Reshaping a nanobody against a Polaribacter HPt domain

A phenylalanine on one of the target's helices, bulky and hydrophobic beside a run of serines, was the most distinctive residue of this binding site. The target was an HPt domain-containing protein from Polaribacter, and the binder was a nanobody. All structures and outcomes here are computed predictions, and none comes from an assay.

Target sequence: MQIENILTSEVVDLTSLKSFFSSDKDSLIQLVTVYLSDTKPRLALLKKSMDNVNYEEVRSICHFLKSSLGLMGVSCLEEITSLEKRAQNLDPEPIINERLQPITKVLDESIVEYQRILDQLQAL

Starting nanobody: EVQLVESGGGLVQAGGSLRLSCAASGSIGDSDIVGWYRQAPGKQRVVVASIWPGYVWFYSNSVKGRFTISRDNAKNTVYLQMNSLKPEDTAVYYCWLPYGEIFGYWGQGTQVTVSS

Computed backbone of the complex, before any changes:
């Protein structure tokens, strides 16, 4: 299976990865590995905040993820940016929770998709 | 709005060194991914080095051990120290931020030419 065939998805937008890294399997493996290792624990913390909002933690995680979500084509960058601002403004917990729901779902889906991509890249 | 300005390129003999700088006109946050790519005439762009928050994430195999990426967050500046330069390193070098809106702020690049 060629890298071009592995870099196909209906879940994440792989345009940037293809543009920058399409001929470099080792770089792709490292980038996807870093995305997974950085995002999984932060997603767990966002889910925990849905029970009892930790405003600074939510703001900080949103701030951290913005660059990687853009590069990795994860379709919640606009939502993450908005949630960062709402958490900074101390918006009411129901508003924060409402915004967290779709974000955590999209992040979960991206983790599953990138794990599939990583497994395929590593099998080459 | 952030604009990126690359500088420090030039003509150098093989085995020489150059230090590239990338100055941002606005704030680059500690959590931003930053990097350098290069493009030789008629070739695709290739990432040579990048920093994720807290660590250097990547050096391409062609530059590993010769190039060092660093950042000074207080000055909103990213650096690329290039040692043991080879003719194959000849290219226009650009700094980059792969984040959404910042993608549109690619600089003009700085030419590096390595003579044999």
């Amino acid at each position: 299976m060629q890298i071009e065939n592995i870099l196909t998805s209906e879940v994440v937008d792989l345009t940037s990865l293809k543009s920058f890294f399409s001929s470099d399997k080792d770089s792709l493996i490292q980038l996807v590995t870093v995305y997974l290792s950085d995002t999984k624990p932060r997603l767990a913390l966002l889910k925990k905040s849905m029970d009892n909002v930790n405003y600074e933690e939510v703001r900080s995680i949103c701030h951290f993820l913005k660059s990687s979500l853009g590069l990795m084509g994860v379709s919640c960058l606009e939502e993450i940016t908005s949630l960062e601002k709402r958490a900074q403004n101390l918006d009411p917990e129901p508003i924060i929770n409402e915004r967290l729901q779709p974000i955590t779902k999209v992040l979960d889906e991206s983790i599953v998709e990138y794990q599939r991509i990583l497994d395929q890249l590593q099998a080459l | 709005e952030v604009q990126l300005v690359e500088s420090g390129g030039g003509l150098v003999q093989a085995g020489g060194s150059l230090r590239l700088s990338c100055a941002a006109s606005g704030s680059i946050g500690d959590s931003d991914i930053v990097g350098w790519y290069r493009q030789a005439p008629g070739k695709q762009r290739v990432v040579v080095a990048s920093i994720w928050p807290g660590y250097v994430w990547f050096y391409s195999n062609s530059v590993k051990g010769r190039f060092t990426i660093s950042r000074d967050n207080a000055k909103n500046t990213v650096y690329l120290q290039m040692n043991s330069l080879k003719p194959e390193d000849t290219a226009v070098y650009y700094c980059w931020l792969p984040y959404g809106e910042i993608f549109g702020y690619w600089g003009q690049g700085t030419q590096v030419t390595v003579s044999s």

Numbering is sequential along each chain, without an antibody numbering scheme. In the starting model, the nanobody's framework residues Y37, R45 and V47, along with F103 in CDR3, gathered around that phenylalanine, the target's F20. CDR1 met the target's H63, S67 and S68, while CDR2 reached its S27, L31, F64, S68 and L71. Every change below was made in the nanobody, on the current lead, meaning the best design up to that point.

The first design combined S31→I, W52→R, F58→T and P98→L. S31 had hydrogen-bonded to the target's H63, W52 had rested on its L31, S68 and L71, F58 had met its S27, and P98 had grazed its S67. The variant was predicted to be affinity-lowering and gave no reliable pose. Placing a charged arginine against leucines may have been costly, but the four changes could not be separated.

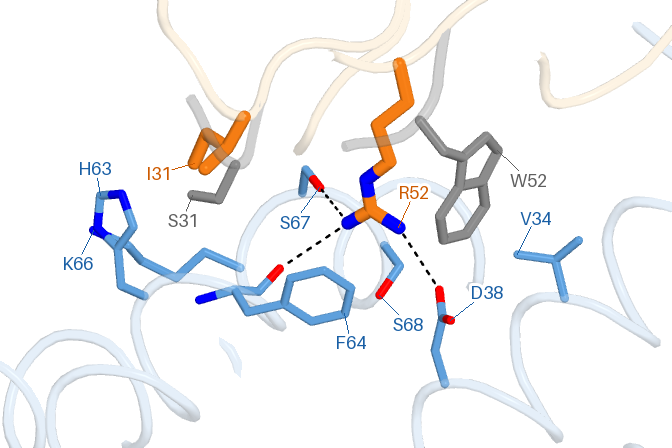
W52→R and S31→I near target V34, H63, F64, S67 and S68, with old side chains gray, new ones orange and target residues blue. These views use one predicted model apiece and draw its polar contacts as dashes; only those that persist from model to model count as bonds in the text.

Next, P98→H alone replaced the CDR3 proline that lightly touched the target's S67. Predicted engagement with the target faded, again without a dependable pose. Proline restricts the backbone, so its loss may have loosened the loop.

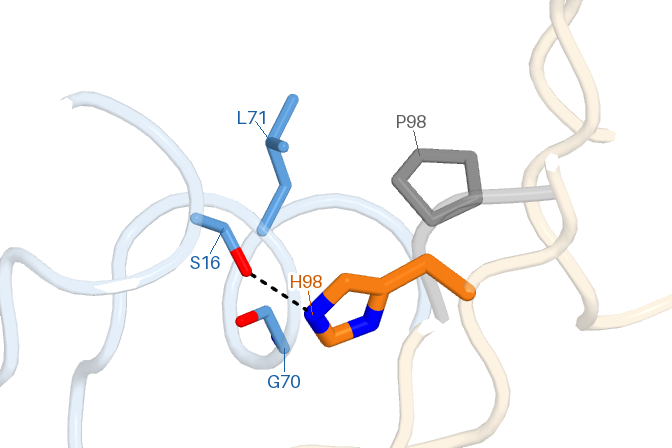
P98→H near target S16, G70 and L71.

S31→N exchanged the CDR1 serine that hydrogen-bonded to the target's H63, including its backbone. It made for a better predicted binder and became the current lead. The asparagine lay against the target's F64 and gave up those bonds. Its longer, flat amide may have suited the aromatic neighbor.

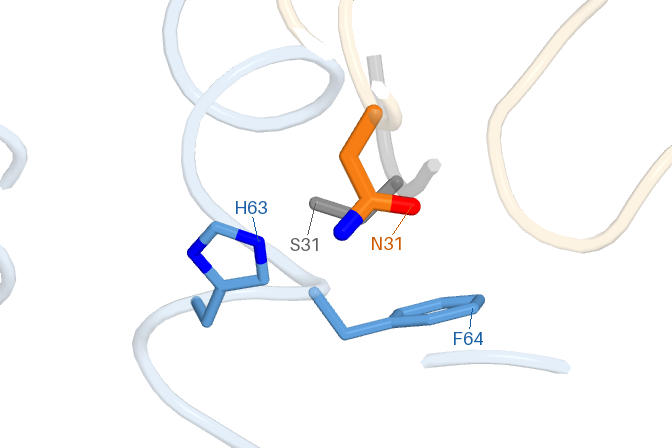
S31→N beside target H63 and F64.

Then came I28→L, V56→T, F58→I and G100→A together. In the current lead, V56 touched the target's V34 and F58 covered its Q30, L31 and V34, while I28 and G100 had no lasting contact. The variant probably bound better, by the prediction, and all four changes were carried forward. I58 kept the target's Q30 and L31, T56 only brushed its V34, and L28 and A100 made no regular contact. The contacts did not explain the gain, and no single change could be credited.

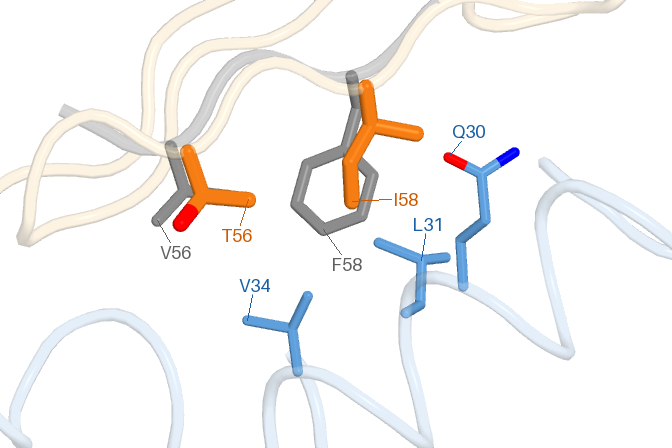
F58→I and V56→T beside target Q30, L31 and V34.

The following design carried D32→F, I33→L, G54→D and Y59→P. I33 had lain against the target's S67, S68 and L71, with a backbone hydrogen bond to S67. D32, G54 and Y59 had skimmed the target's S67, F64 and S27, respectively. Relative to the current lead, predicted affinity fell sharply, and no credible pose emerged. Losing a glycine and adding a proline could both have strained CDR2.

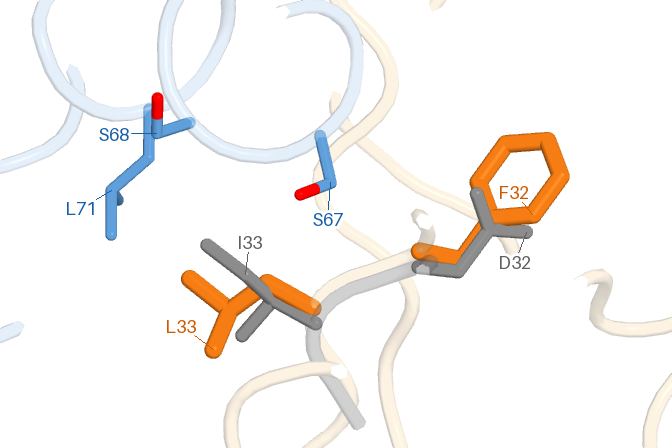
I33→L and D32→F near target S67, S68 and L71.

P98→F put an aromatic ring in place of the proline, which by now rested on the target's L71. Predicted binding was weaker. F98 reached the target's G70 and L71, and its backbone bonded to S67. Other contacts formed too, but I33 lost its bond to the target's S67 and framework Q44 its bond to the target's S22. The larger ring seemed to shift the interface, so its added contacts came at a price.

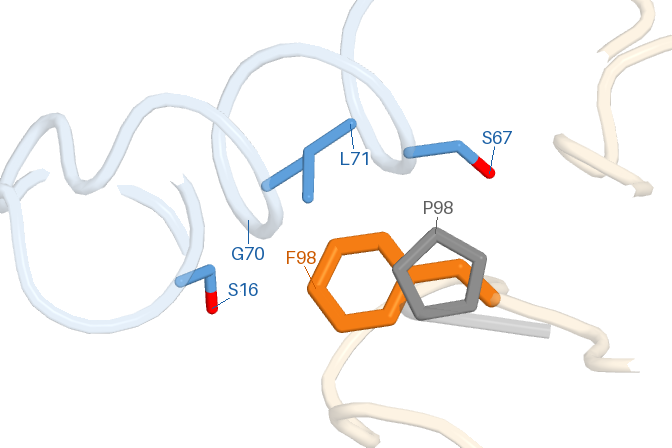
P98→F near target S16, S67, G70 and L71.

Another design joined I33→T, G54→D, T56→N and I58→L. I33 had contacted the target's S67, S68 and L71, and I58 its Q30 and L31, while G54 and T56 had only glanced off its F64 and V34. The set was predicted to be strongly affinity-lowering, with no trustworthy pose. Adding polar groups near hydrophobic target residues was one plausible cause.

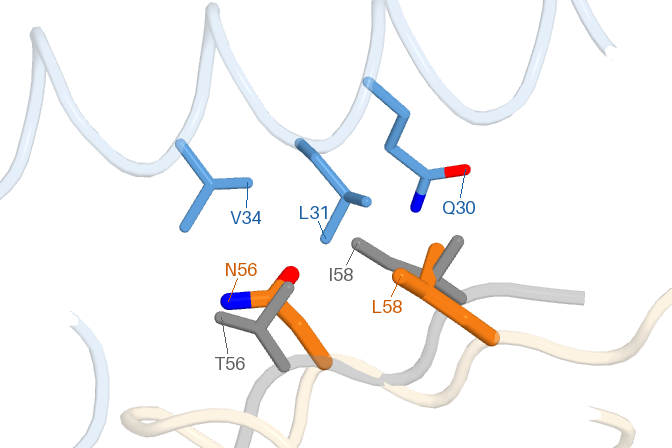
I58→L and T56→N near target Q30, L31 and V34.

D32→S, G54→E, I58→P and Y99→F followed. Y99 had leaned on the target's K66, S67 and L77, I58 on its Q30 and L31, and D32 and G54 faintly on its S67 and F64. Predicted engagement faded badly, and the pose was uncertain. Proline at 58 might have distorted the strand, or glutamate at 54 the turn.

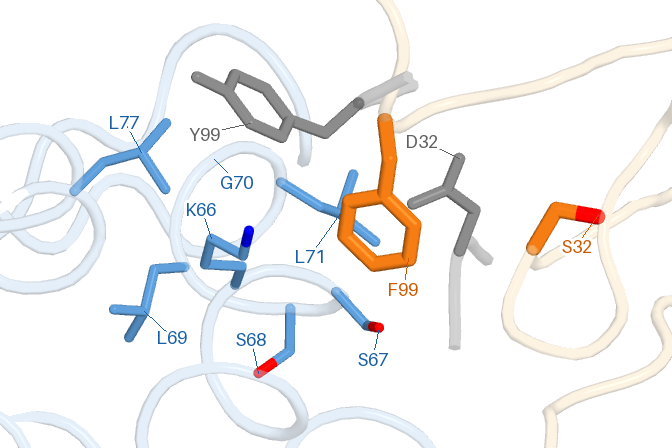
Y99→F and D32→S near target K66, S67, S68, L71 and L77.

The pair I33→N and I58→V altered two isoleucines, the first facing the target's S67, S68 and L71, the second its Q30 and L31. It made for a much worse predicted binder that could not be placed reliably. Both changes removed hydrophobic surface beside a target leucine, which may account for the loss.

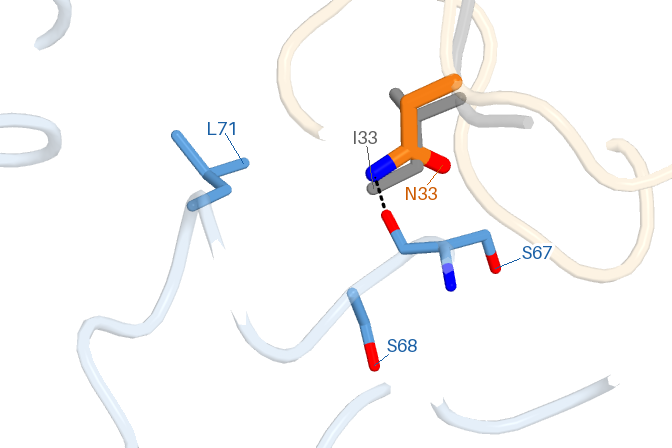
I33→N near target S67, S68 and L71.

G54→S came with W96→V. G54 had just reached the target's F64, whereas W96 had spanned its F20, F21 and L71. In the prediction, this variant probably bound far worse, and its pose was unresolved. Valine was likely too small to bridge that hydrophobic patch, although the glycine change may have contributed.

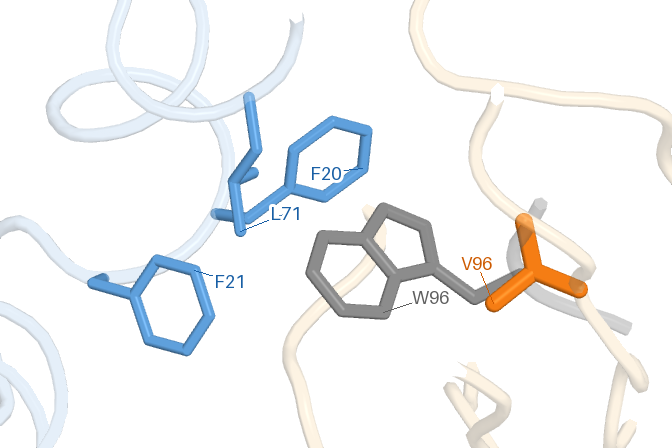
W96→V near target F20, F21 and L71.

Y99→R replaced the tyrosine lying along the target's K66, S67 and L77. Predicted affinity stayed about level with the current lead, and the change was not kept. R99 made no lasting contact, and the backbone bond to the target's S67 passed from I33 to N31. The tyrosine's contacts apparently contributed little.

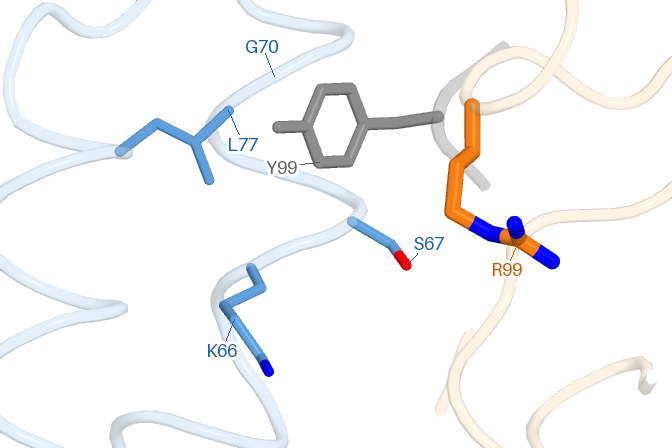
Y99→R near target K66, S67, G70 and L77.

Y99→S put a small side chain in place of the same tyrosine and its contacts with the target's K66, S67 and L77. Predicted binding was about the same, and the current lead stood. S99 merely grazed the target's S67. With both a long charged residue and a short polar one tolerated, this position seemed permissive.

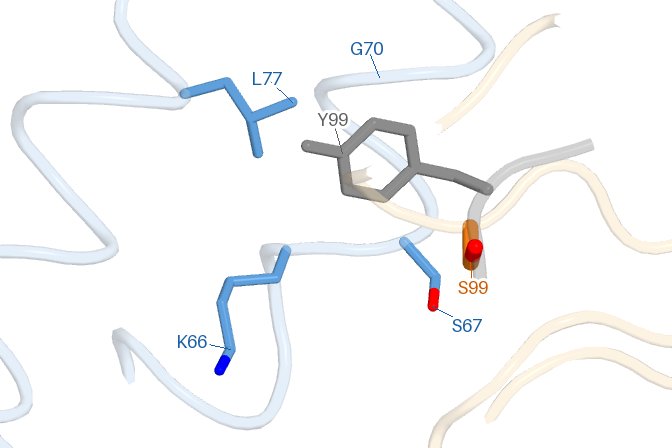
Y99→S near target K66, S67, G70 and L77.

W52→L changed the CDR2 tryptophan that covered the target's L31, V34, S68 and L71. It was predicted to be strongly affinity-lowering. L52 retained only the target's L31, and new contacts from I58 to its S27 and I102 to its G70 did not compensate. Being hydrophobic was apparently not enough here, since it took a broad ring to reach across the site.

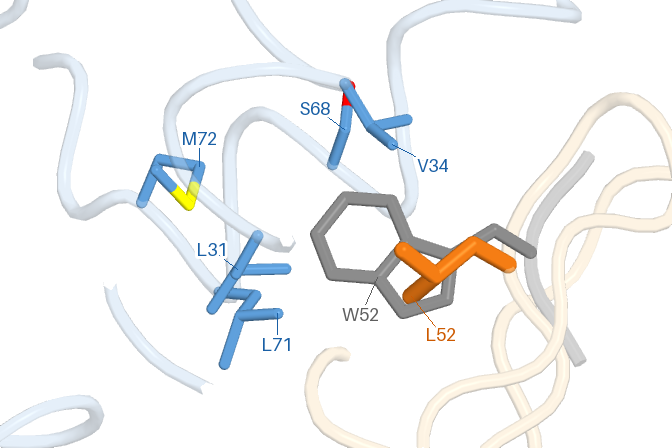
W52→L near target L31, V34, S68, L71 and M72.

P98→S swapped the proline against the target's L71 for a small polar residue. Predicted engagement dropped steeply. S98 hydrogen-bonded to the target's S67 but left L71, while W96 lost the target's F20 and R45 its bond to the target's S19. Since histidine and phenylalanine had also fared poorly, proline's compact, rigid shape probably mattered more than an extra bond.

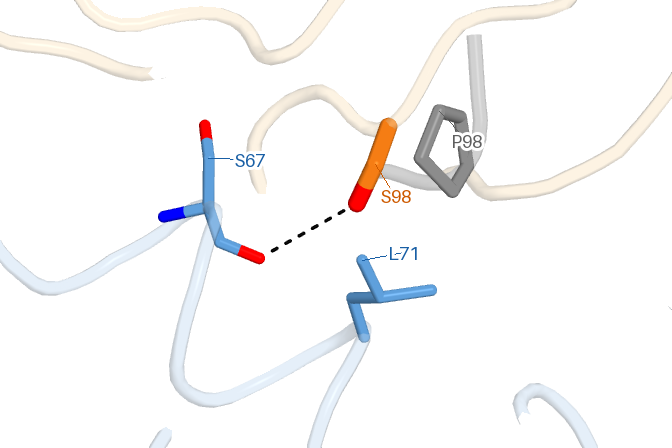
P98→S beside target S67 and L71.

I58→S and W96→N were then combined. I58 had met the target's Q30 and L31, and W96 its F20, F21 and L71. The pair made for a far worse predicted binder, with no convincing pose. Small polar side chains presumably left both hydrophobic patches poorly covered, though their shares of the loss were unknown.

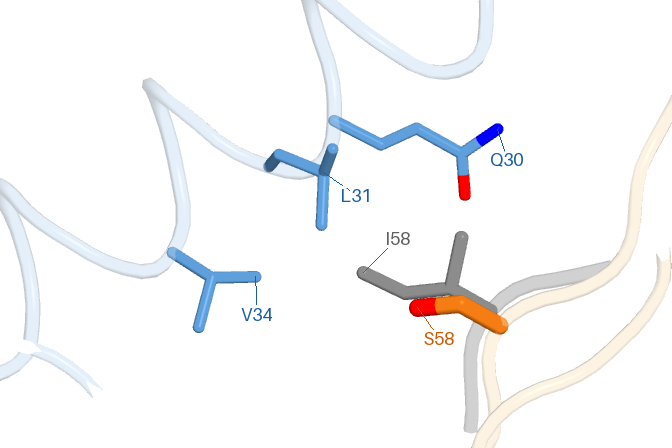
I58→S near target Q30, L31 and V34, with the variant laid onto the earlier design's pose.

I33→F enlarged the residue that touched the target's S67, S68 and L71 and bonded to S67 through its backbone. The variant probably bound worse, according to the prediction. F33 kept only the target's L71. F103 gained contact with the target's F20, but Q44 lost its bond to the target's S22. The ring may have fitted this stretch of helix less closely than isoleucine.

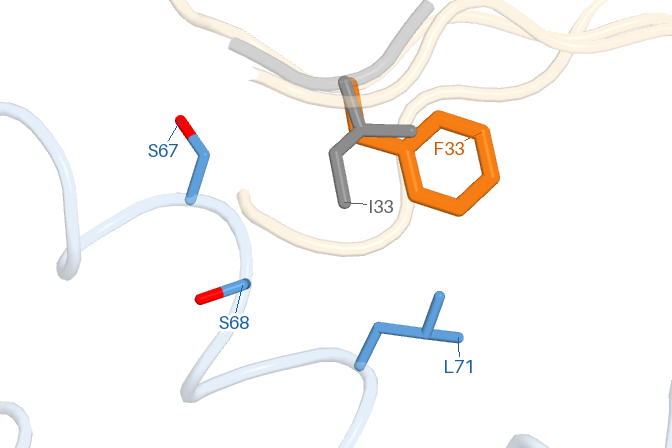
I33→F beside target S67, S68 and L71.

T56→G and I58→Y altered a threonine that brushed the target's V34 and an isoleucine seated on its Q30 and L31. Against the current lead, predicted affinity was much lower, and no firm pose was found. An aromatic residue had occupied 58 in earlier leads, so bulk alone was a doubtful explanation. The hydroxyl or the flexible glycine might have been responsible.

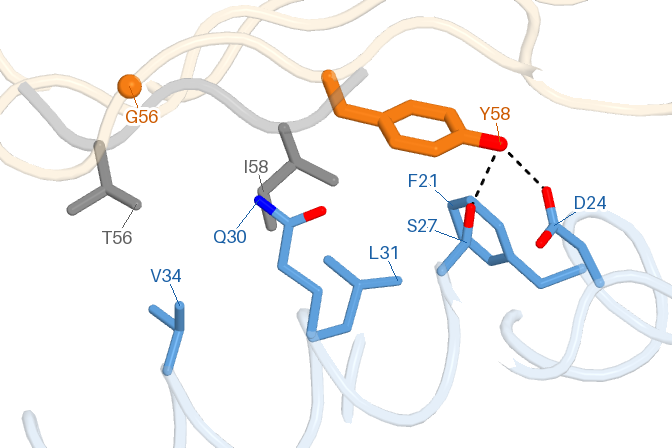
I58→Y and T56→G near target S27, Q30, L31 and V34.

Y99→R returned alongside I102→R. Y99 had contacted the target's K66, S67 and L77, while I102 had no stable partner. Predicted binding was stronger, and this design became the current lead. R99 again had no steady partner, but R102 lay against the target's G70. N31 gained a backbone bond to the target's S67, and I33 lost contact with its S68. Because Y99→R alone had been neutral, the gain likely came from R102, by itself or with R99. Its long side chain could have used the open surface that a glycine leaves on a helix.

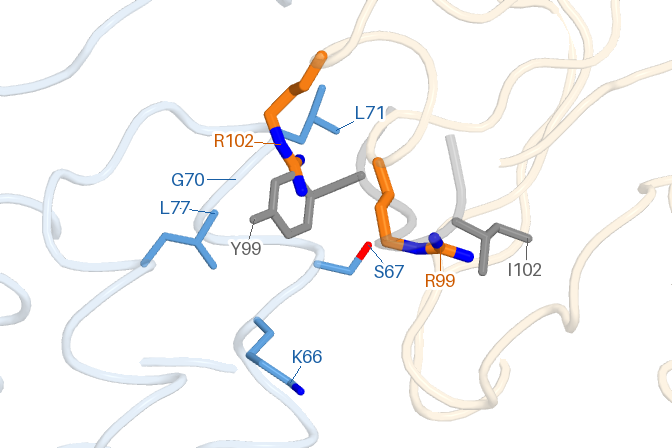
Y99→R and I102→R near target K66, S67, G70, L71 and L77.

P98→F was tried on this new background, where the proline still touched the target's L71. It was predicted to be strongly affinity-lowering. F98 reached the target's G70 and L71, and A100 gained its K66 and S67. However, W96 lost the target's L71, and Q44 and V47 lost hydrogen bonds to its S22 and F20. Once more, the ring appeared to unsettle contacts well beyond its own position.

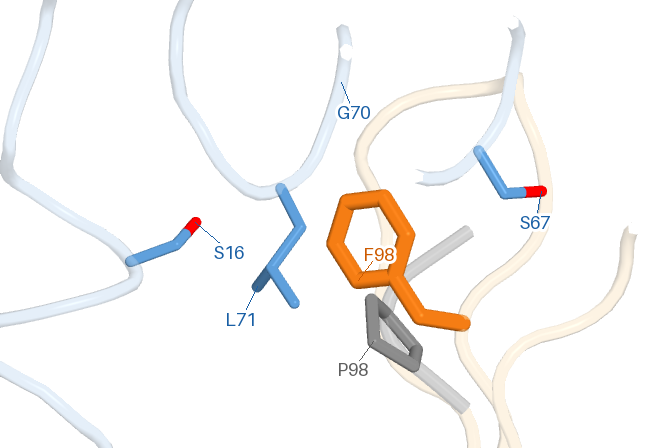
P98→F near target S16, S67, G70 and L71.

The best design overall carried I28→L, S31→N, V56→T, F58→I, Y99→R, G100→A and I102→R. It was predicted to bind far better than the starting nanobody, with moderate confidence in the modelled interface.

Final nanobody: EVQLVESGGGLVQAGGSLRLSCAASGSLGDNDIVGWYRQAPGKQRVVVASIWPGYTWIYSNSVKGRFTISRDNAKNTVYLQMNSLKPEDTAVYYCWLPRAERFGYWGQGTQVTVSS

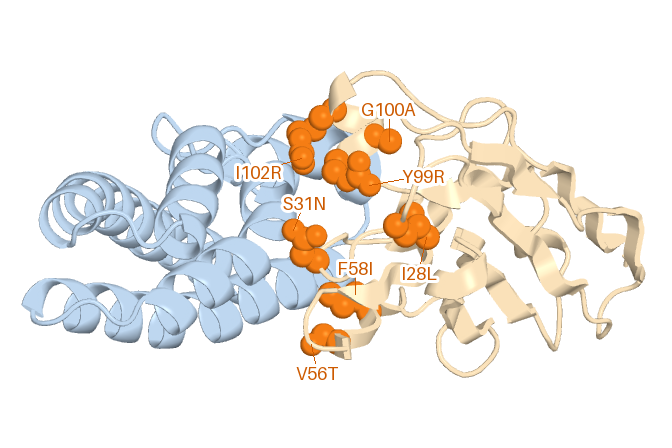
The final complex, with the target pale blue, the nanobody pale orange and side chains that differ from the start as orange spheres.

For this target, the predictions favored broad hydrophobic cover with a polar rim. The nanobody's W52 spanned the target's L31, V34, S68 and L71, and W96 bridged its F20, F21 and L71, although W96 was never changed alone. Framework Y37, R45 and V47 enclosed the target's F20. At the rim, the nanobody's D30, Q44, R45 and N61 hydrogen-bonded to the target's H63, S22, S19 and D26, respectively.

The predictions also favored proline at nanobody position 98 and isoleucine at 33, both against the target's L71, and asparagine at 31. Arginine at 102, paired with arginine at 99, and isoleucine at 58 belonged to successful combinations, while 99 by itself tolerated very different side chains. They argued against shrinking the tryptophans, replacing P98 or putting phenylalanine at 33. Every design that replaced G54 also fared much worse, though always with other changes present. New contacts were a poor guide when they came at the expense of existing ones.